Scientist: The target is an FCP1 homology domain-containing protein from an Opitutae bacterium: MGKLVTFDFDDTLTLPIKDAEGFWVSGGSVPNEKTIATMKEISARGHEIAIVTSRICTEGSKSRINMFVMEHELPVERDTMFTNKEWKADVLEEMGSVLHFDDDKEELERIEAKGISVVEVPHPPGPRR

The starting binder is a nanobody: DVQLQESGGGSVQAGGSLTLSCTASGLVSSIFMTGWYRQAPGKERELIATITRRGVTTYKDSVQGRFIITRDNTGDNTKSTVTLQMNRLKPEDTAVYYCNTLVLGRPGSTWGQGTRVTVSS

Here is the predicted structure of the unmutated complex.
């Protein structure tokens, strides 16, 4: 029987974009091919996949994420869970997540404290000019 | 196996409306998400609207407020119909419209042949 594995969206399934001069572009992103491939491998092993984000649940955020899911054929089995800027750890525990992928170290520390396994997704150094 | 058929395309004057249908048959209970795409001449195919099996809808900004994606309940477990109601059509909406599906547990989608929409001023 498969287990629930959860993924953050921003900077986990996506990566930030650089402009022509090499600086990070605010508000832009591209798919994180490595994380997407890992998600698909986990799903192929029979595990359930869900996306959990701290974004506020707006029509724009639902649109962005669902369009991304469709375009990249992500094997999600639930609608995206939005924590509306709250920490994810309690929500992940209630959902029964056994493994969570995220780029945010503070989230991961809280999640790991609940006994949920974590994977830190690396992202490029933060934007600077 | 899921088979798709688009219908409802045609010609309409700007400001008019059209309803497109995407009928899926086969293993329709495994469809997680259905999406409408369009491809204008000389442009790449773009995703414009989606609907999940629980009815959550999403729209690209260019069609938000004008297009409505819905799922018809046929009561038939072997068929599923998703419609795209297109209102206040503009010449920029001229394209071939396609539907596609995501199937739970594996890629099981195929592209349909599309249905042409022409909006004249």
């Amino acid at each position: 029987m498969g287990k629930l594995v959860t993924f953050d969206f921003d900077d986990t399934l996506t990566l930030p974009i650089k402009d022509a001069e090499g600086f990070w572009v605010s508000g832009g992103s591209v798919p994180n091919e490595k994380t997407i491939a890992t998600m698909k491998e986990i799903s192929a092993r029979g595990h359930e996949i869900a996306i959990v984000t701290s974004r506020i649940c707006t029509e724009g955020s639902k649109s962005r994420i669902n369009m991304f899911v469709m375009e990249h054929e992500l094997p999600v089995e639930r609608d995206t869970m939005f924590t509306n800027k709250e920490w994810k750890a309690d929500v992940l525990e209630e959902m029964g997540s056994v493994l969570h992928f995220d780029d945010d170290k503070e989230e991961l520390e809280r999640i790991e404290a609940k006994g949920i396994s974590v994977v830190e997704v690396p992202h490029p150094p933060g934007p600077r000019r | 196996d899921v088979q798709l058929q688009e219908s409802g395309g045609g010609s309409v004057q700007a400001g008019g409306s059209l309803t497109l249908s995407c009928t899926a048959s086969g293993l329709v209970s495994s469809i997680f998400m259905t999406g409408w795409y369009r491809q204008a001449p000389g442009k790449e195919r773009e995703l414009i609207a989606t609907i999940t099996r629980r009815g959550v809808t999403t729209y690209k900004d260019s069609v938000q407020g004008r297009f409505i994606i819905t799922r018809d309940n046929t009561g038939d477990n072997t068929k599923s119909t998703v419609t795209l109601q297109m209102n206040r059509l503009k010449p920029e909406d001229t394209a071939v419209y396609y539907c596609n599906t995501l199937v739970l547990g594996r890629p099981g989608s195929t592209w349909g042949q599309g249905t042409r929409v022409t909006v004249s001023s």

Where is the site?

Colleague: It spans the target's helical S63, N66, M67, V69, M70 and E71, and its loop residues E73, L74, V76, E77, R78 and D79. Nanobody numbering is sequential. Every structure and binding verdict here is computed, not measured. The starting nanobody has no reliable pose.

Scientist: What does T58→I in CDR2 do?

Colleague: It is predicted to impair binding. Isoleucine replaces a hydroxyl with hydrocarbon, but neither version docks convincingly, so contacts offer no explanation. The start remains our template, the best design so far.

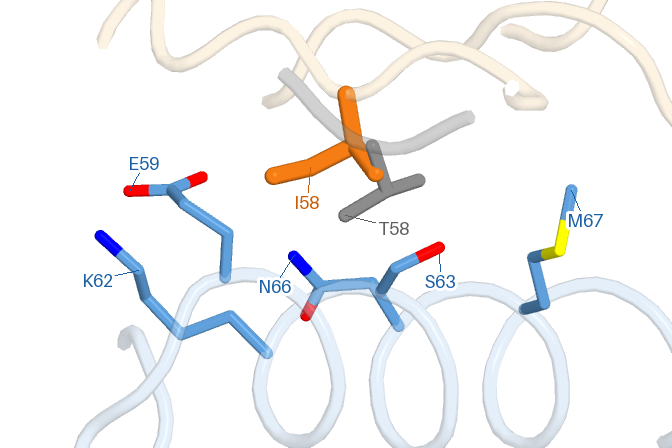
T58→I near target S63, N66 and M67, with the old side chain gray, the new one orange and target residues blue. These views use one predicted model apiece and draw its polar contacts as dashes; the text goes by what most predictions agree on, which may be fewer bonds.

Scientist: And T50→V, also in CDR2?

Colleague: This is predicted to bind more tightly and becomes the template. A credible pose emerges, with V50 against the target's M70. Valine has threonine's shape without the hydroxyl, which probably suits that greasy methionine.

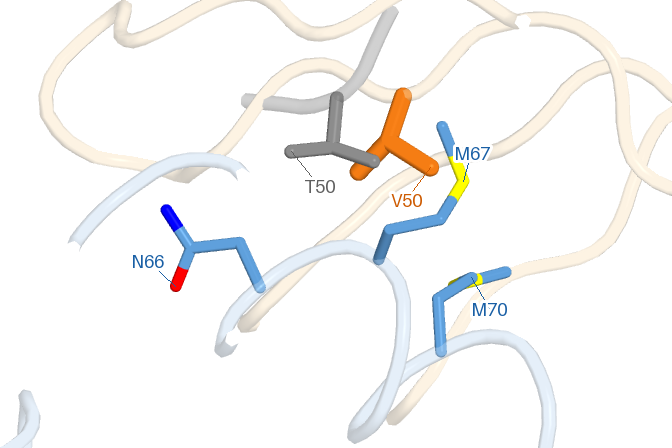
T50→V with target N66, M67 and M70.

Scientist: What about G35→T + Y59→H + G105→E, one in each CDR?

Colleague: Predicted binding is far weaker, so the template stays. G35 grazed the target's M70, Y59 its M67, and G105 its S43 and E77; now the pose is uncertain. Glutamate might repel E77, but no swap can be blamed individually.

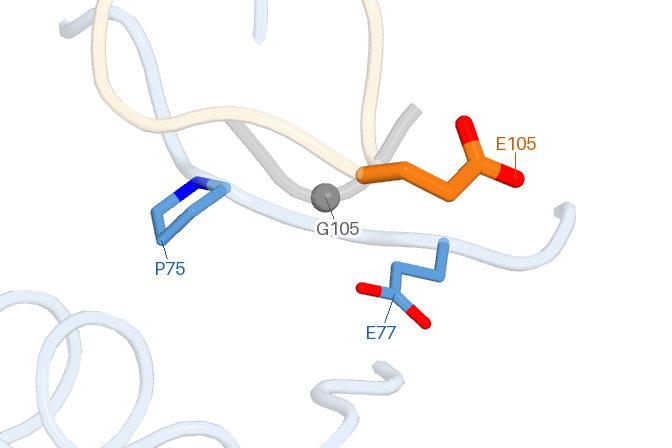
G105→E near target P75 and E77, with the variant overlaid on the earlier design's pose.

Scientist: How does L102→G in CDR3 fare?

Colleague: It is predicted to impair binding severely. The leucine rested against the target's V69, M70 and E73, and with glycine the model cannot settle on a pose. That suggests a hydrophobic anchor, and L102 stays.

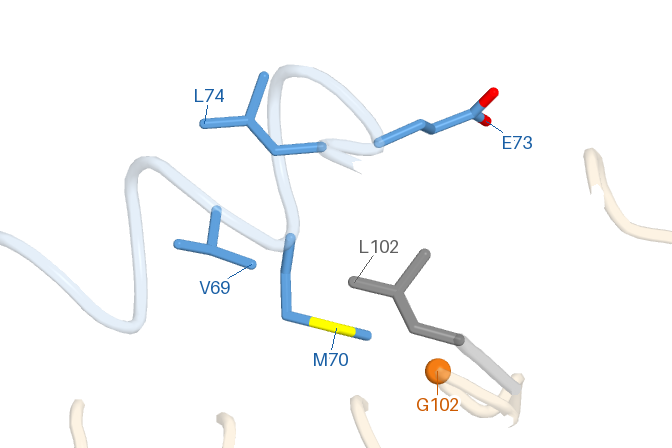
L102→G with target V69, M70, E73 and L74.

Scientist: What happens with R54→H in CDR2?

Colleague: That swap is predicted to improve binding and joins the template. Arginine's salt bridge to the target's D79 becomes a histidine hydrogen bond, and the binder's G105 backbone gains one to target E77. The shorter side chain may let the loops sit better.

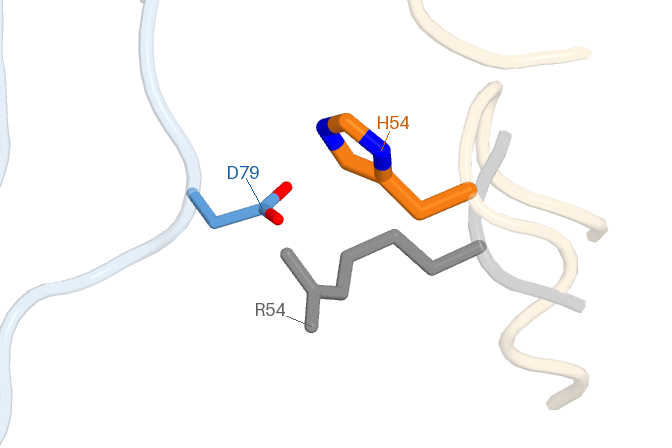
R54→H with target D79.

Scientist: Suppose we combine F32→M in CDR1 + H54→R + N100→I in CDR3?

Colleague: The combination is predicted to bind more weakly and is dropped. Binder position 32 shifts from the target's V76 and R78 to E77, R54 restores the D79 salt bridge, and I100 leans on M70, which asparagine only brushed. The binder's S109 gains packing and a backbone hydrogen bond with E73, but its Y37 loses M70 packing and G105 loses its bond. This round cannot separate the causes.

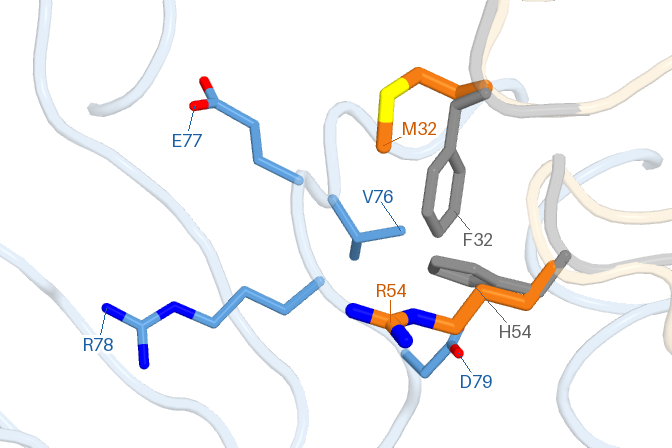
F32→M + H54→R with target V76, E77, R78 and D79.

Scientist: And F32→M alone?

Colleague: Predicted binding weakens, so F32 stays for this round. Its ring lay against the target's V76 and R78, whereas methionine only skims V76 and E77, and the G105 bond disappears. In this template, the flexible chain seems to cover that loop less well.

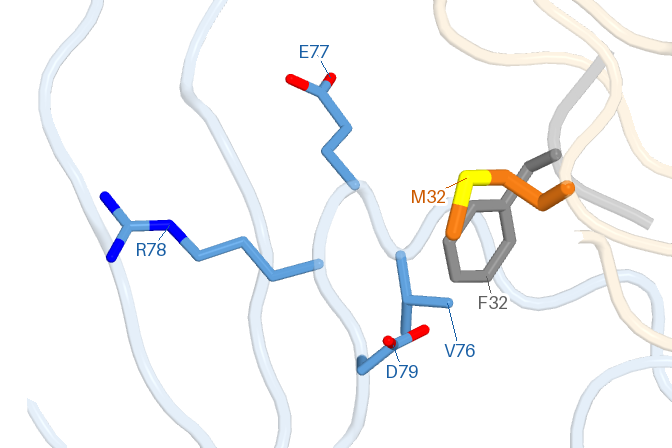
F32→M with target V76, E77, R78 and D79.

Scientist: What does L104→I in CDR3 change?

Colleague: Predicted binding is essentially unchanged, as is the template. Both isomers sit against the target's E77. The G105 bond goes here too, so it apparently matters little.

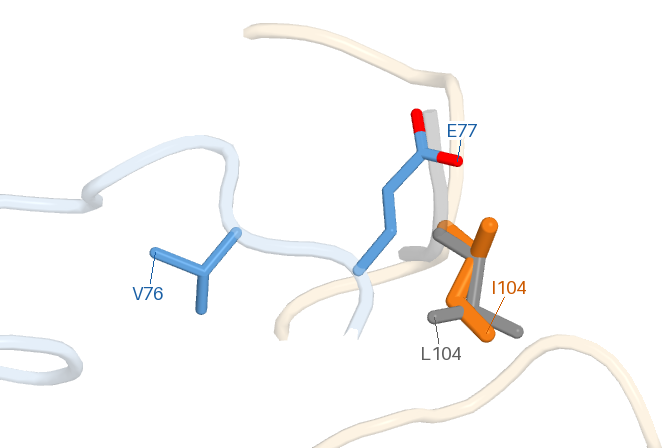
L104→I with target V76 and E77.

Scientist: How about N100→I by itself?

Colleague: It is predicted to impair binding and is not kept. Asparagine lightly touched the target's M70 and E73. Isoleucine presses on M70, but the binder's framework Y37 loses its packing there, and the G105 bond goes. One hydrophobic contact may simply displace another.

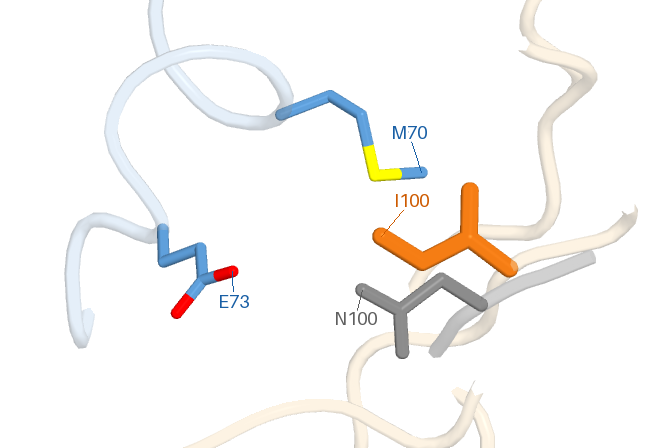
N100→I with target M70 and E73.

Scientist: And V56→S in CDR2?

Colleague: Binding is predicted to stay about level, so V56 remains. Either side chain just grazes the target's N66, suggesting a peripheral position. Again the G105 bond vanishes without evident cost.

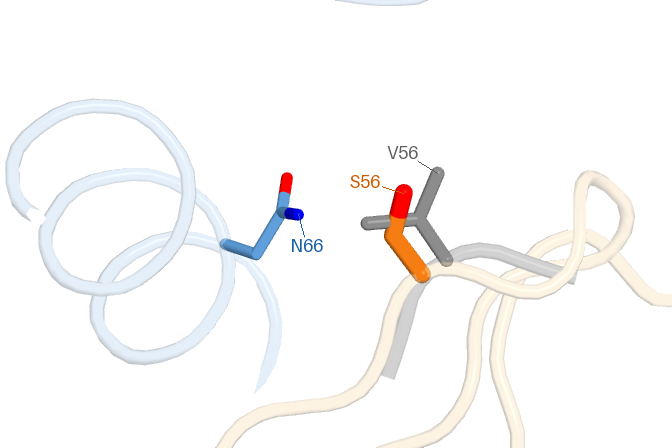
V56→S with target N66.

Scientist: What comes of T52→P in CDR2 + L102→V + G105→N?

Colleague: This is predicted to bind much more weakly and is discarded. P52 brushes the target's N66 as threonine did, V102 keeps M70 but loses V69 and E73, and N105 only skims E77, without glycine's bond. Binder V50 gains M67 packing and K60 a salt bridge to E71, while F32 loses V76 and H54 its D79 bond. A shortened anchor would fit the L102→G result, though that swap is not isolated.

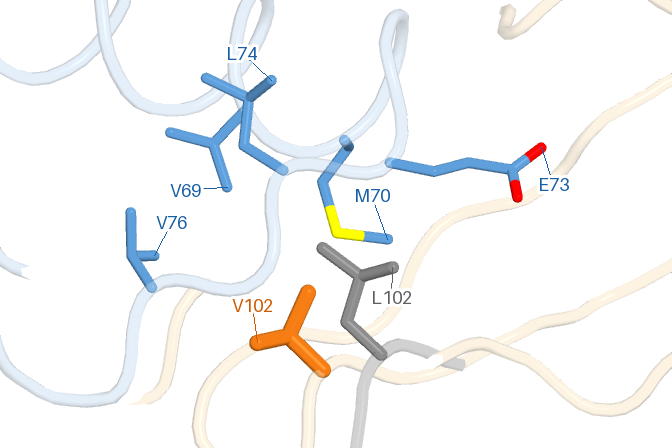
L102→V with target V69, M70, E73, L74 and V76.

Scientist: What about F32→M + L104→I + S109→G, the latter two in CDR3?

Colleague: Together they are predicted to improve binding, and all three enter the template. M32 lies against the target's E77 and R78, I104 stays on E77, and G109 bonds to E73 through its backbone, replacing serine's hydrogen bond. The binder's N100 and W111 gain hydrogen bonds to E73, N100 also settles onto M70, and the G105 bond goes. Since F32→M alone hurt and L104→I was neutral, glycine may be helping CDR3 close around E73, but it is never tested alone.

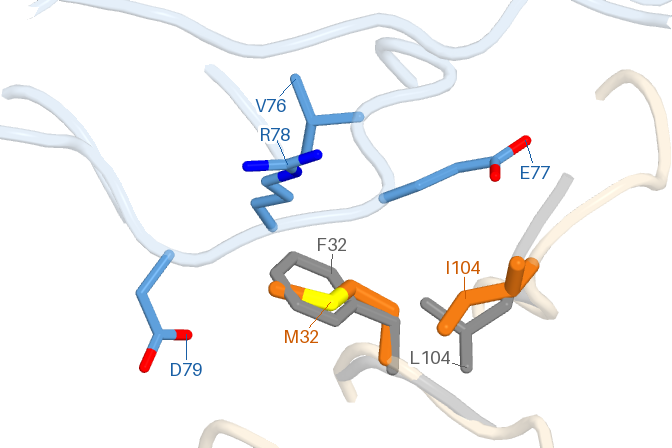
F32→M + L104→I with target V76, E77, R78 and D79.

Scientist: How does G108→R in CDR3 do?

Colleague: Predicted binding falls sharply, so G108 stays. Glycine only grazed the target's E73; arginine lies against it, forms a salt bridge and bonds to M70's backbone. But the binder's Y37 loses its own bond to that backbone, and N100 loses its M70 packing and E73 bond. Arginine seems to take over partners that were already well served.

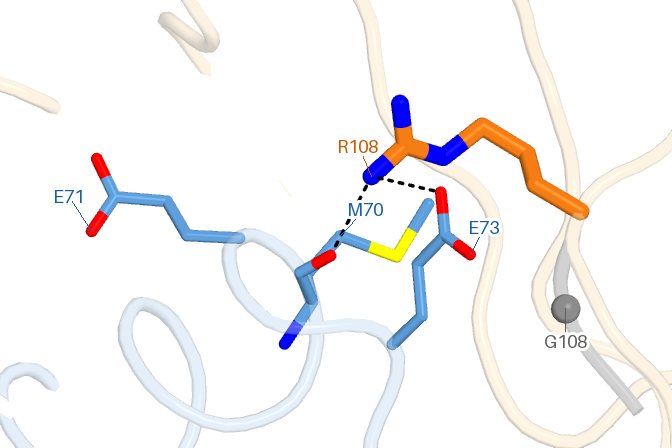
G108→R with target M70, E71 and E73.

Scientist: And N100→I on this template?

Colleague: Once more it is predicted to bind more weakly, and N100 stays. Isoleucine contacts the target's M70 and E73 but cannot supply asparagine's hydrogen bond to E73. The binder's Y37 and W111 lose their bonds too, so a small polar side chain appears to suit this junction.

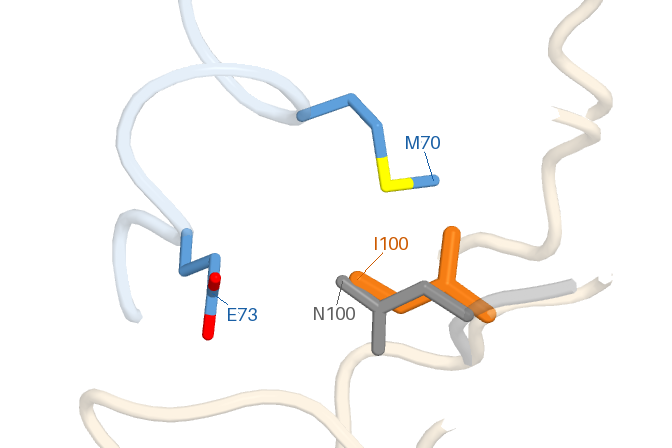
N100→I with target M70 and E73.

Scientist: What does T34→Y in CDR1 give?

Colleague: It is predicted to impair binding greatly and is not adopted. Tyrosine, like threonine, scarcely reaches the target's M70, yet the binder's Y37 loses its bond to M70's backbone and N100 its hold on M70 and E73. The bulky ring probably disturbs its neighbors.

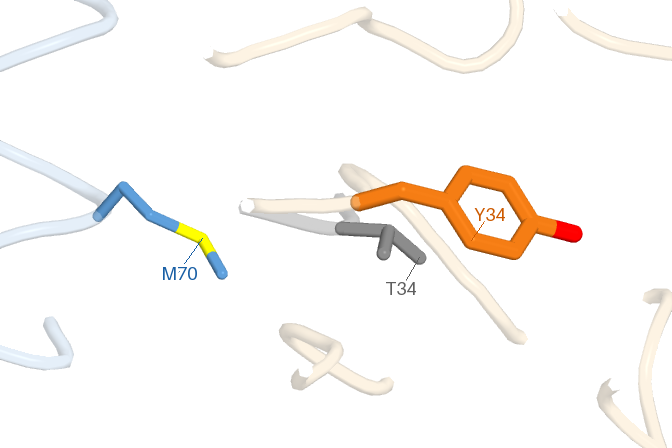
T34→Y with target M70.

Scientist: Which design is best overall?

Colleague: The one carrying F32→M + T50→V + R54→H + L104→I + S109→G: DVQLQESGGGSVQAGGSLTLSCTASGLVSSIMMTGWYRQAPGKERELIAVITRHGVTTYKDSVQGRFIITRDNTGDNTKSTVTLQMNRLKPEDTAVYYCNTLVIGRPGGTWGQGTRVTVSS

It is predicted to bind far more tightly than the start, with moderate confidence in the interface.

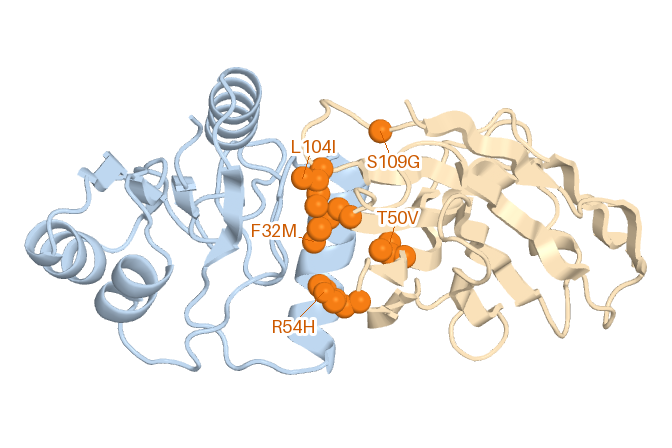
The final complex, with the target pale blue, the binder pale orange and side chains differing from the start as orange spheres.

Scientist: So what does this target want?

Colleague: The predictions favor hydrophobic cover around the target's M70, from binder M33, L47, V50 and especially a full-length L102, with T58 against target S63 and M67. They favor uncharged hydrogen-bond donors beside that patch: Y37 to M70's backbone, and N100, W111 and the G109 backbone to E73. Along the target's loop, histidine at binder position 54 suits D79, and leucine or isoleucine at 104 suits E77, while M32 comes out ahead only in combination. They argue against shrinking L102, putting isoleucine at 58 or 100, or adding bulk at 34 or 108. Even a new salt bridge is predicted to be a poor trade when it costs the network around M70 and E73.